A valine at the end of a helix, with an arginine just before it and a short glycine-alanine-proline loop just after, is the landmark of this site on the target, a hemerythrin-like domain-containing protein from Rhodospirillales.

The target sequence is: MIAIWDTRFSVGNALADAEHRQVISILNEIDVACRVGAPPEVMGKALESLAQSIDAHFAHDTPPRSDHLAIAASARRLLEAWRSGTPNALERRVLVNLARRWIDHMGRQEAAQPSQRMAG

The starting design, a minibinder of 93 residues, is: SNDADVTIEEALFMFKKHVAKIVGDGELDSIADQVQAALDNGDEEKAIDLFLTGLDKAKAKMRAKGLDKDLAAFKGYFDRADRVLKMKKRKLQ

A model of the two together, with the target as the first chain:
């Protein structure tokens, strides 16, 4: 697996945690599918799901942040490279790097968002 | 990036998640469970033999159900999984 959910990644919000776990699951699926020679349609749908899930996750964080947009843009660039037939678009190093950025995001969101109780 | 890097468990994941689901009958799910049980017991040769049988049955079932588009789309996977399993079996012998 390219990334493993850890309870320490929890940010104390069930919806956010579910969104975080869904992205991890999709990243792991893409890694396995690449290594086993998945059909192009399976790869394309998985990459589209990844990009959509990341976009949806950050759509709820206002105002938008440049670090969040960079992660979303990286996922969109992977999808576009795959659709264009770019050789080696889905090298494992690319997937591992995106997974690390996602893990860093979860760690930053935990540190930055204890303030849900301070909505006033 | 090549067949030597693919594990039996990784090929089995694709089989369970996509191939068995597309065919939609319980026999392929049962075969996948038996492959996993053999791996859990350390019986790699049994796991390989069961999985090779499962790949053949999946292709036959896809043909019988008129799923020629899916069979063509998964040709690369079927060919790679078959090669990997046969290569690993030869190394056991």
């Amino acid at each position: 697996m390219i990334a493993i959910w850890d309870t320490r990644f929890s940010v104390g919000n069930a919806l956010a945690d579910a969104e975080h776990r869904q992205v991890i699951s999709i990243l792991n699926e893409i890694d396995v599918a690449c290594r086993v020679g998945a059909p192009p349609e399976v790869m394309g749908k998985a990459l589209e799901s990844l990009a959509q899930s990341i976009d949806a996750h950050f759509a709820h964080d206002t105002p938008p942040r440049s670090d969040h947009l960079a992660i979303a843009a990286s996922a969109r660039r992977l999808l576009e490279a795959w659709r264009s037939g770019t050789p080696n678009a889905l090298e494992r190093r690319v997937l591992v790097n995106l997974a690390r950025r996602w893990i860093d995001h979860m760690g930053r969101q935990e540190a930055a968002q204890p303030s849900q109780r301070m909505a006033g | 990036s090549n067949d030597a890097d693919v594990t039996i468990e990784e090929a089995l994941f694709m089989f369970k998640k996509h191939v068995a689901k597309i065919v939609g009958d319980g026999e392929l799910d049962s075969i996948a469970d038996q492959v996993q049980a053999a791996l859990d017991n350390g019986d790699e040769e049994k796991a390989i033999d069961l999985f090779l049988t499962g790949l053949d049955k999946a292709k036959a079932k896809m043909r019988a159900k008129g799923l020629d588009k899916d069979l063509a789309a998964f040709k690369g996977y079927f060919d790679r999984a078959d090669r990997v399993l046969k290569m690993k079996k030869r190394k056991l012998q």

All structures and binding effects described here are computed, and none has been measured.

That valine is target V36, and at the start it touches binder V6, M14, Y77 and R80. The binder's first helix lies against target E29, V32, A33, R35, V36 and V42, while its fourth helix covers the end of the target helix and reaches P39 in the loop. Each design makes one mutation in the parent sequence, meaning the best binder up to that point.

With H to Q at position 18, predicted binding to the target gets better. The histidine, in the binder's first helix, rests against target V42. Glutamine keeps that contact and adds a hydrogen bond to target E29, whose carboxylate is a natural partner for an amide. That bond is a plausible source of the gain, though binder E10 and F13 also pick up contacts with target M1, and E10 comes near the like charge of target D31. Q18 is carried forward.

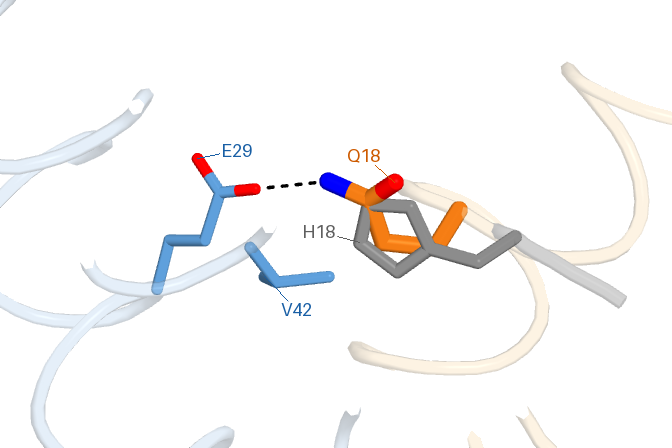
H to Q at position 18 beside target E29 and V42, with the old side chain in gray, the new one in orange and target residues in blue. Only one of the repeated predictions is pictured each time, with dashes for its possible hydrogen bonds; the text goes by what most predictions agree on, which may be fewer bonds.

After A to F at position 73, the binder is predicted to hold the target far more loosely than the parent sequence does. The alanine, in the fourth helix, sets its methyl group against target P39. With phenylalanine there is no reliable model of the complex, so the new contacts are unknown. A rigid aromatic ring may be hard to fit against this loop. A73 stays.

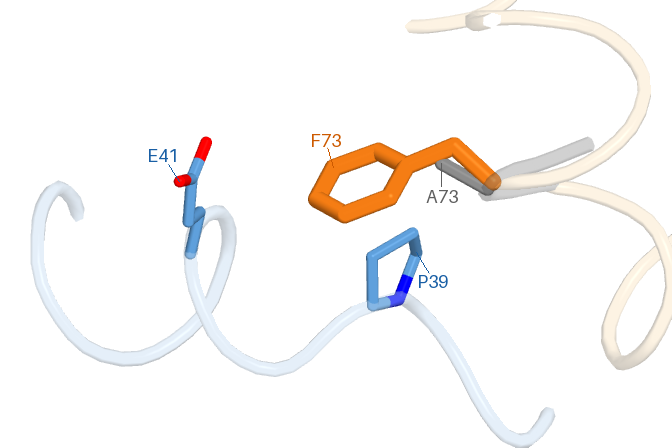
A to F at position 73, with target P39 and E41.

Y to N at position 77 is a large loss for predicted binding. The tyrosine extends from the fourth helix to cover target V36, whereas the asparagine variant cannot be placed on the target with any certainty. A short polar amide is presumably a poor substitute for a broad ring over a nonpolar valine. The parent sequence keeps Y77.

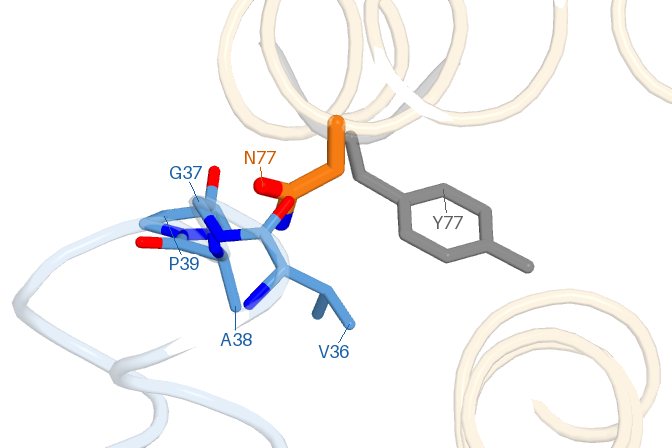
Y to N at position 77, overlaid on the pose of the parent sequence, with target V36, G37, A38 and P39.

When F to M at position 74 is introduced into the parent sequence, modelled binding is greatly weakened. This fourth-helix phenylalanine lies against target P39 and V42. Methionine is also hydrophobic, yet it gives no dependable bound arrangement. The likely lesson is that this patch prefers a flat ring, a common partner for proline, to a slender, flexible chain. The mutation is dropped.

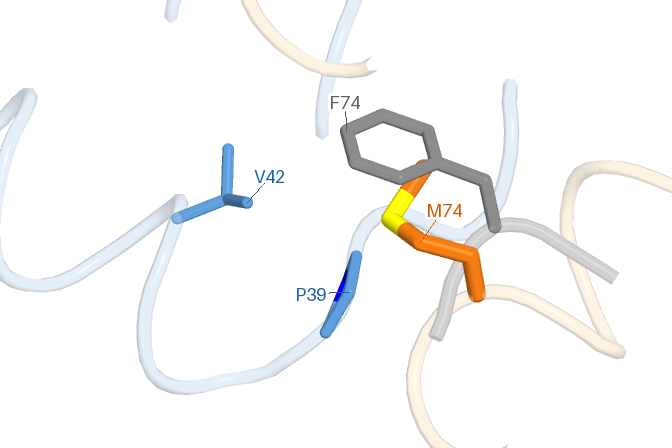
F to M at position 74, with target P39 and V42.

The design with Q to F at position 18 is expected to associate with the target less readily than the parent sequence. Phenylalanine touches both target E29 and V42 but cannot offer E29 the hydrogen bond that glutamine does. Binder E10 and F13 also lose their contacts with target M1, and a new salt bridge from binder K17 to target E29 apparently does not compensate. Position 18 seems to suit a hydrogen-bond donor, and Q18 remains.

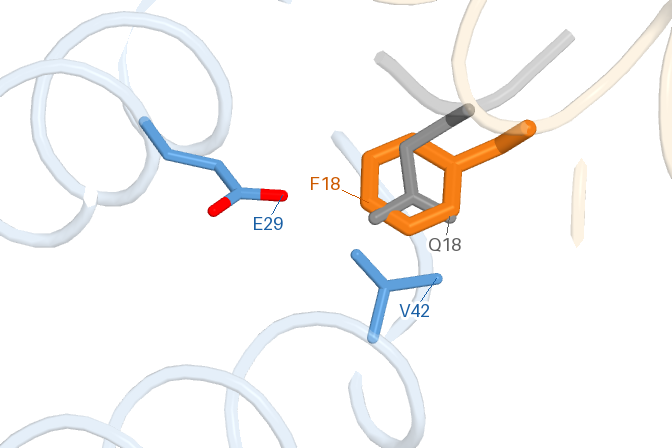
Q to F at position 18, with target E29 and V42.

It seems from the prediction that A to I at position 73 is strongly unfavorable to binding. Where alanine sits against target P39, isoleucine leaves the binder without a trustworthy position on the target. Isoleucine branches right next to the backbone, which may be awkward in the helix or against the proline, but there are no contacts to confirm either idea. Alanine is retained.

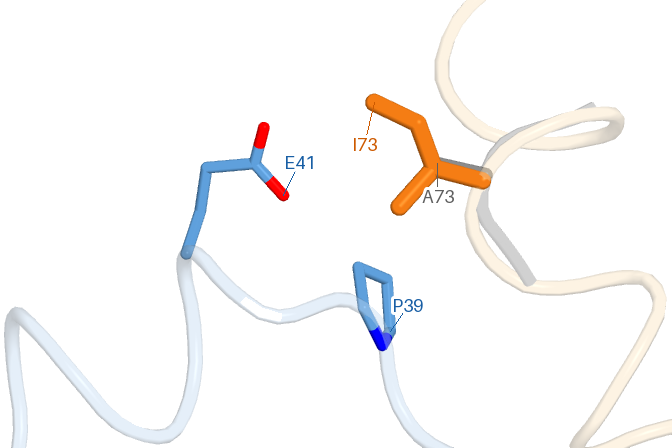
A to I at position 73, overlaid on the pose of the parent sequence, with target P39 and E41.

When it comes to F to Y at position 13, predicted binding stays about where it was. The phenylalanine, in the first helix, spreads across target M1, N28, E29 and V32. Tyrosine concentrates on E29, touching it and forming a hydrogen bond. Elsewhere, binder M14 trades target V32 for A38, binder E10 loses its bond to the target M1 backbone, and binder K17 leaves target E29. The gains and losses may simply cancel, and F13 stays.

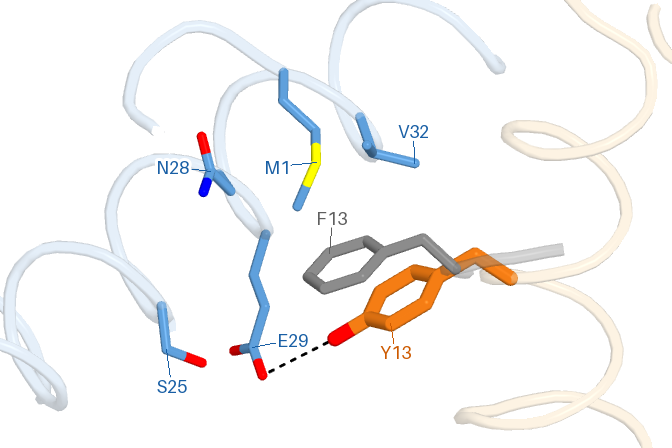
F to Y at position 13, with target M1, S25, N28, E29 and V32.

After E to M at position 9, the modelled binder holds the target more loosely than the parent sequence does. This first-helix glutamate only grazes target M1, and methionine finds no lasting partner on the target. Binder E10 and M14 even gain contacts, with target R35 and A38 respectively, so the contacts do not explain the loss. E9 is kept.

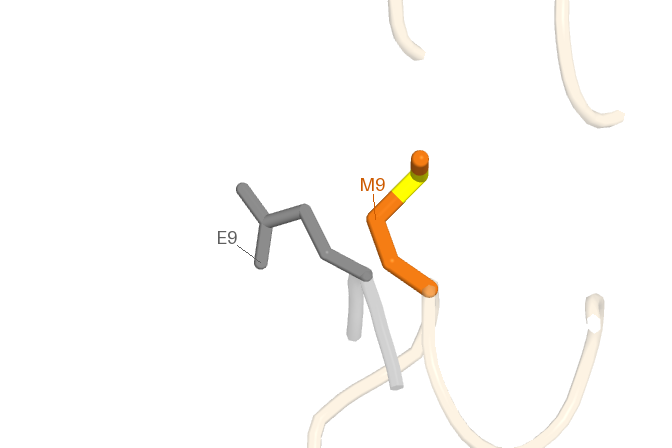
E to M at position 9, with no target residue near enough to be drawn.

F to W at position 74 is a predicted gain for binding. Tryptophan preserves the contacts that phenylalanine makes with target P39 and V42 and also reaches target A38. Its larger ring system probably covers more of this nonpolar patch while keeping the flat face that methionine lacks. W74 joins Q18 in the parent sequence.

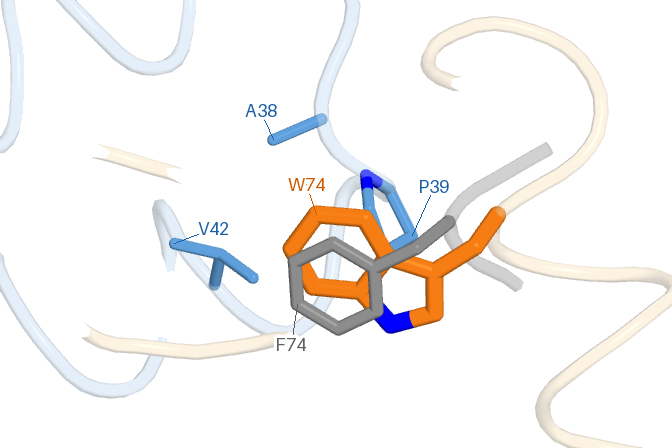
F to W at position 74, with target A38, P39 and V42.

When R to L at position 80 is introduced, computed binding is left essentially unchanged. The arginine, in the fourth helix, leans on target V36 and donates a hydrogen bond to the backbone of target R35. Leucine keeps only the V36 contact. A backbone hydrogen bond between binder Y77 and target G37 also disappears, while binder K17 gains a hydrogen bond to target S25. The arginine's bond thus looks dispensable, or at least replaceable. With no benefit from the swap, R80 stays.

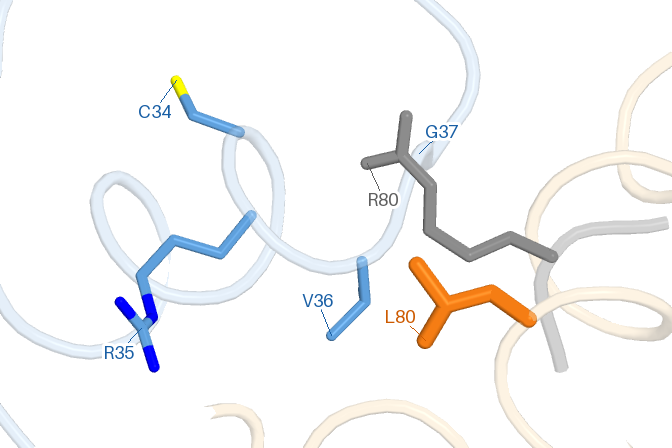
R to L at position 80, with target C34, R35, V36 and G37.

The design with A to L at position 73 is predicted to associate about as readily as the parent sequence. Leucine touches target P39, just as alanine does, so size alone cannot account for the results with phenylalanine and isoleucine. Leucine is more flexible than a ring and branches farther from the backbone than isoleucine, which may let it fit. However, its neighbor is now W74 rather than F74, so shape and background cannot be separated. A73 is retained.

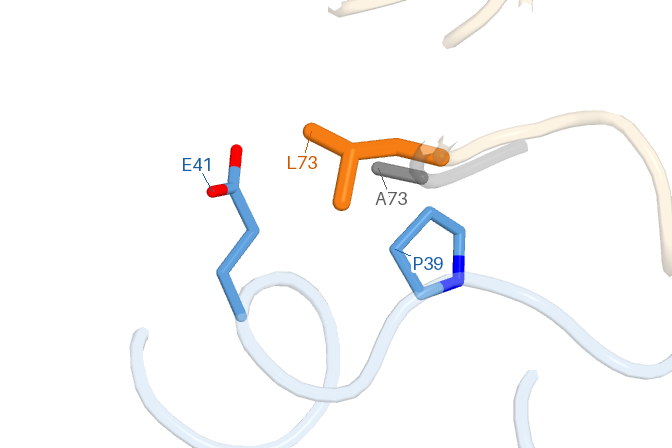
A to L at position 73, with target P39 and E41.

It seems that A to F at position 11, placed in the parent sequence, is favorable to predicted binding. From the first helix, alanine scarcely reaches target V36, while phenylalanine settles against it. The ring probably fills spare room beside the valine and helps binder M14, Y77 and R80 shield it from water. F11 is carried forward with Q18 and W74.

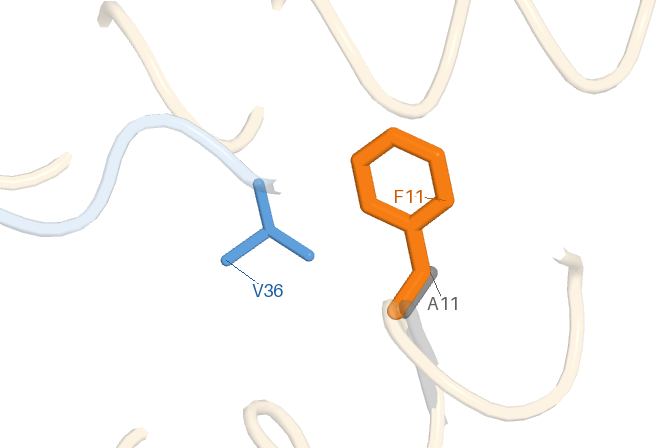
A to F at position 11, with target V36.

With E to V at position 10, modelled binding gets worse. This first-helix glutamate lies against target V32 and R35 and forms a salt bridge with R35, although it is also near the negative charge of target D31. Valine touches target V32 and V36 but gives up R35. Binder V6 loses target R35 as well, and binder M14 loses target A38. Nonpolar contact apparently cannot replace a polar partner for the arginine, so E10 stays.

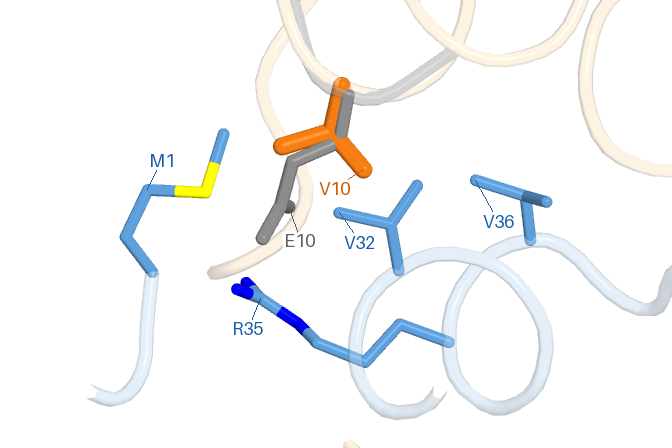
E to V at position 10, with target M1, V32, R35 and V36.

After E to Q at position 10, the binder is expected to hold the target about as tightly as the parent sequence does. Glutamine still touches target V32 and replaces the salt bridge to target R35 with a hydrogen bond. Being neutral, it also avoids the repulsion from target D31, which may offset the lost attraction. A polar link to R35 appears to be enough without a full charge. The mutation is not adopted.

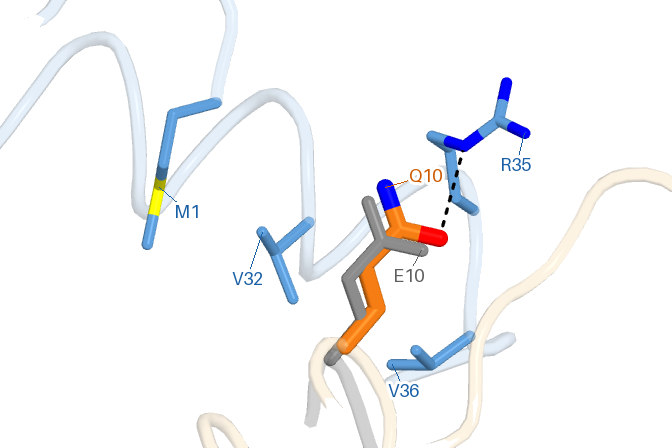
E to Q at position 10, with target M1, V32, R35 and V36.

Q to H at position 18, a return to the starting residue, is binding-neutral in the prediction. Histidine now both touches target V42 and hydrogen-bonds to target E29, as glutamine does, although binder M14 loses its contact with target A38. In the starting design, which lacks F11 and W74, histidine does not make that bond. This suggests that the bond to E29 matters more than which residue supplies it. Q18 remains.

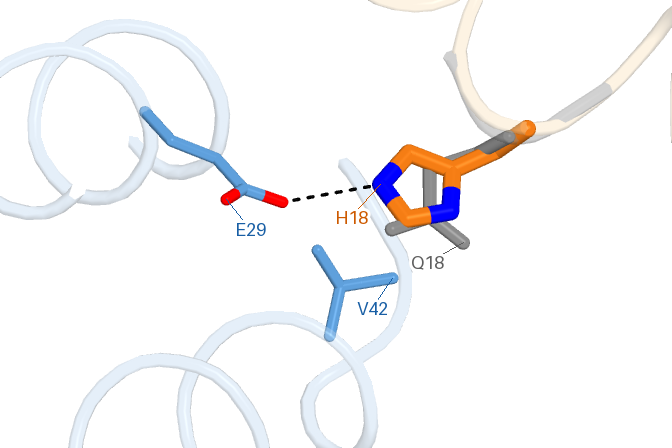
Q to H at position 18, with target E29 and V42.

When E to R at position 10 is introduced into the parent sequence, predicted binding is weakened. Arginine keeps the contact with target V32, but in place of the salt bridge it brings a positive charge near target R35 and R92. Farther along the helix, binder Q18 loses both its bond to target E29 and its contact with target V42. Charge repulsion that unsettles the first helix is a reasonable reading. E10 is kept.

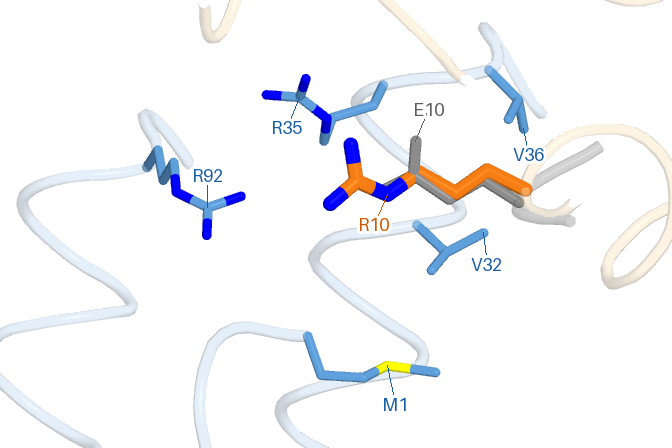
E to R at position 10, with target M1, V32, R35, V36 and R92.

The best design overall combines H to Q at position 18, F to W at position 74 and A to F at position 11. It is predicted to bind far better than the starting design, and its interface is modelled with confidence.

Its sequence is: SNDADVTIEEFLFMFKKQVAKIVGDGELDSIADQVQAALDNGDEEKAIDLFLTGLDKAKAKMRAKGLDKDLAAWKGYFDRADRVLKMKKRKLQ

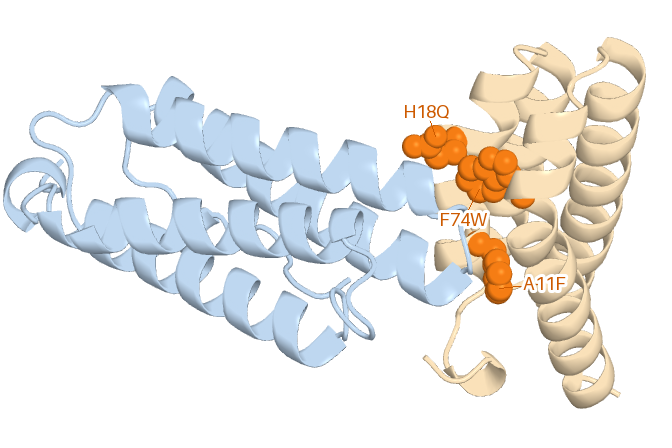
The whole final complex, with the target in pale blue, the binder in pale orange and the side chains that differ from the start as orange spheres.

Against this target, the predictions favor aromatic side chains over the nonpolar surface formed by V36, A38, P39 and V42. Binder F11 and Y77 meet target V36 from separate helices, with binder M14 alongside. At binder position 74, facing target A38, P39 and V42, tryptophan does better than phenylalanine. Around this core, the predictions favor polar partners for the target's charges: a hydrogen-bond donor at position 18 for target E29, either glutamine or a histidine that makes the same bond, and glutamate or glutamine at position 10 for target R35. Tyrosine at position 13 and leucine at position 80 are tolerated without benefit.

The predictions disfavor replacing the rings at binder positions 74 and 77 with methionine and asparagine respectively, as well as phenylalanine at 18, valine or arginine at 10 and, for unclear reasons, methionine at 9. At position 73, against target P39, they support keeping alanine, allow leucine in a binder carrying W74, and weigh heavily against phenylalanine and isoleucine, at least beside F74.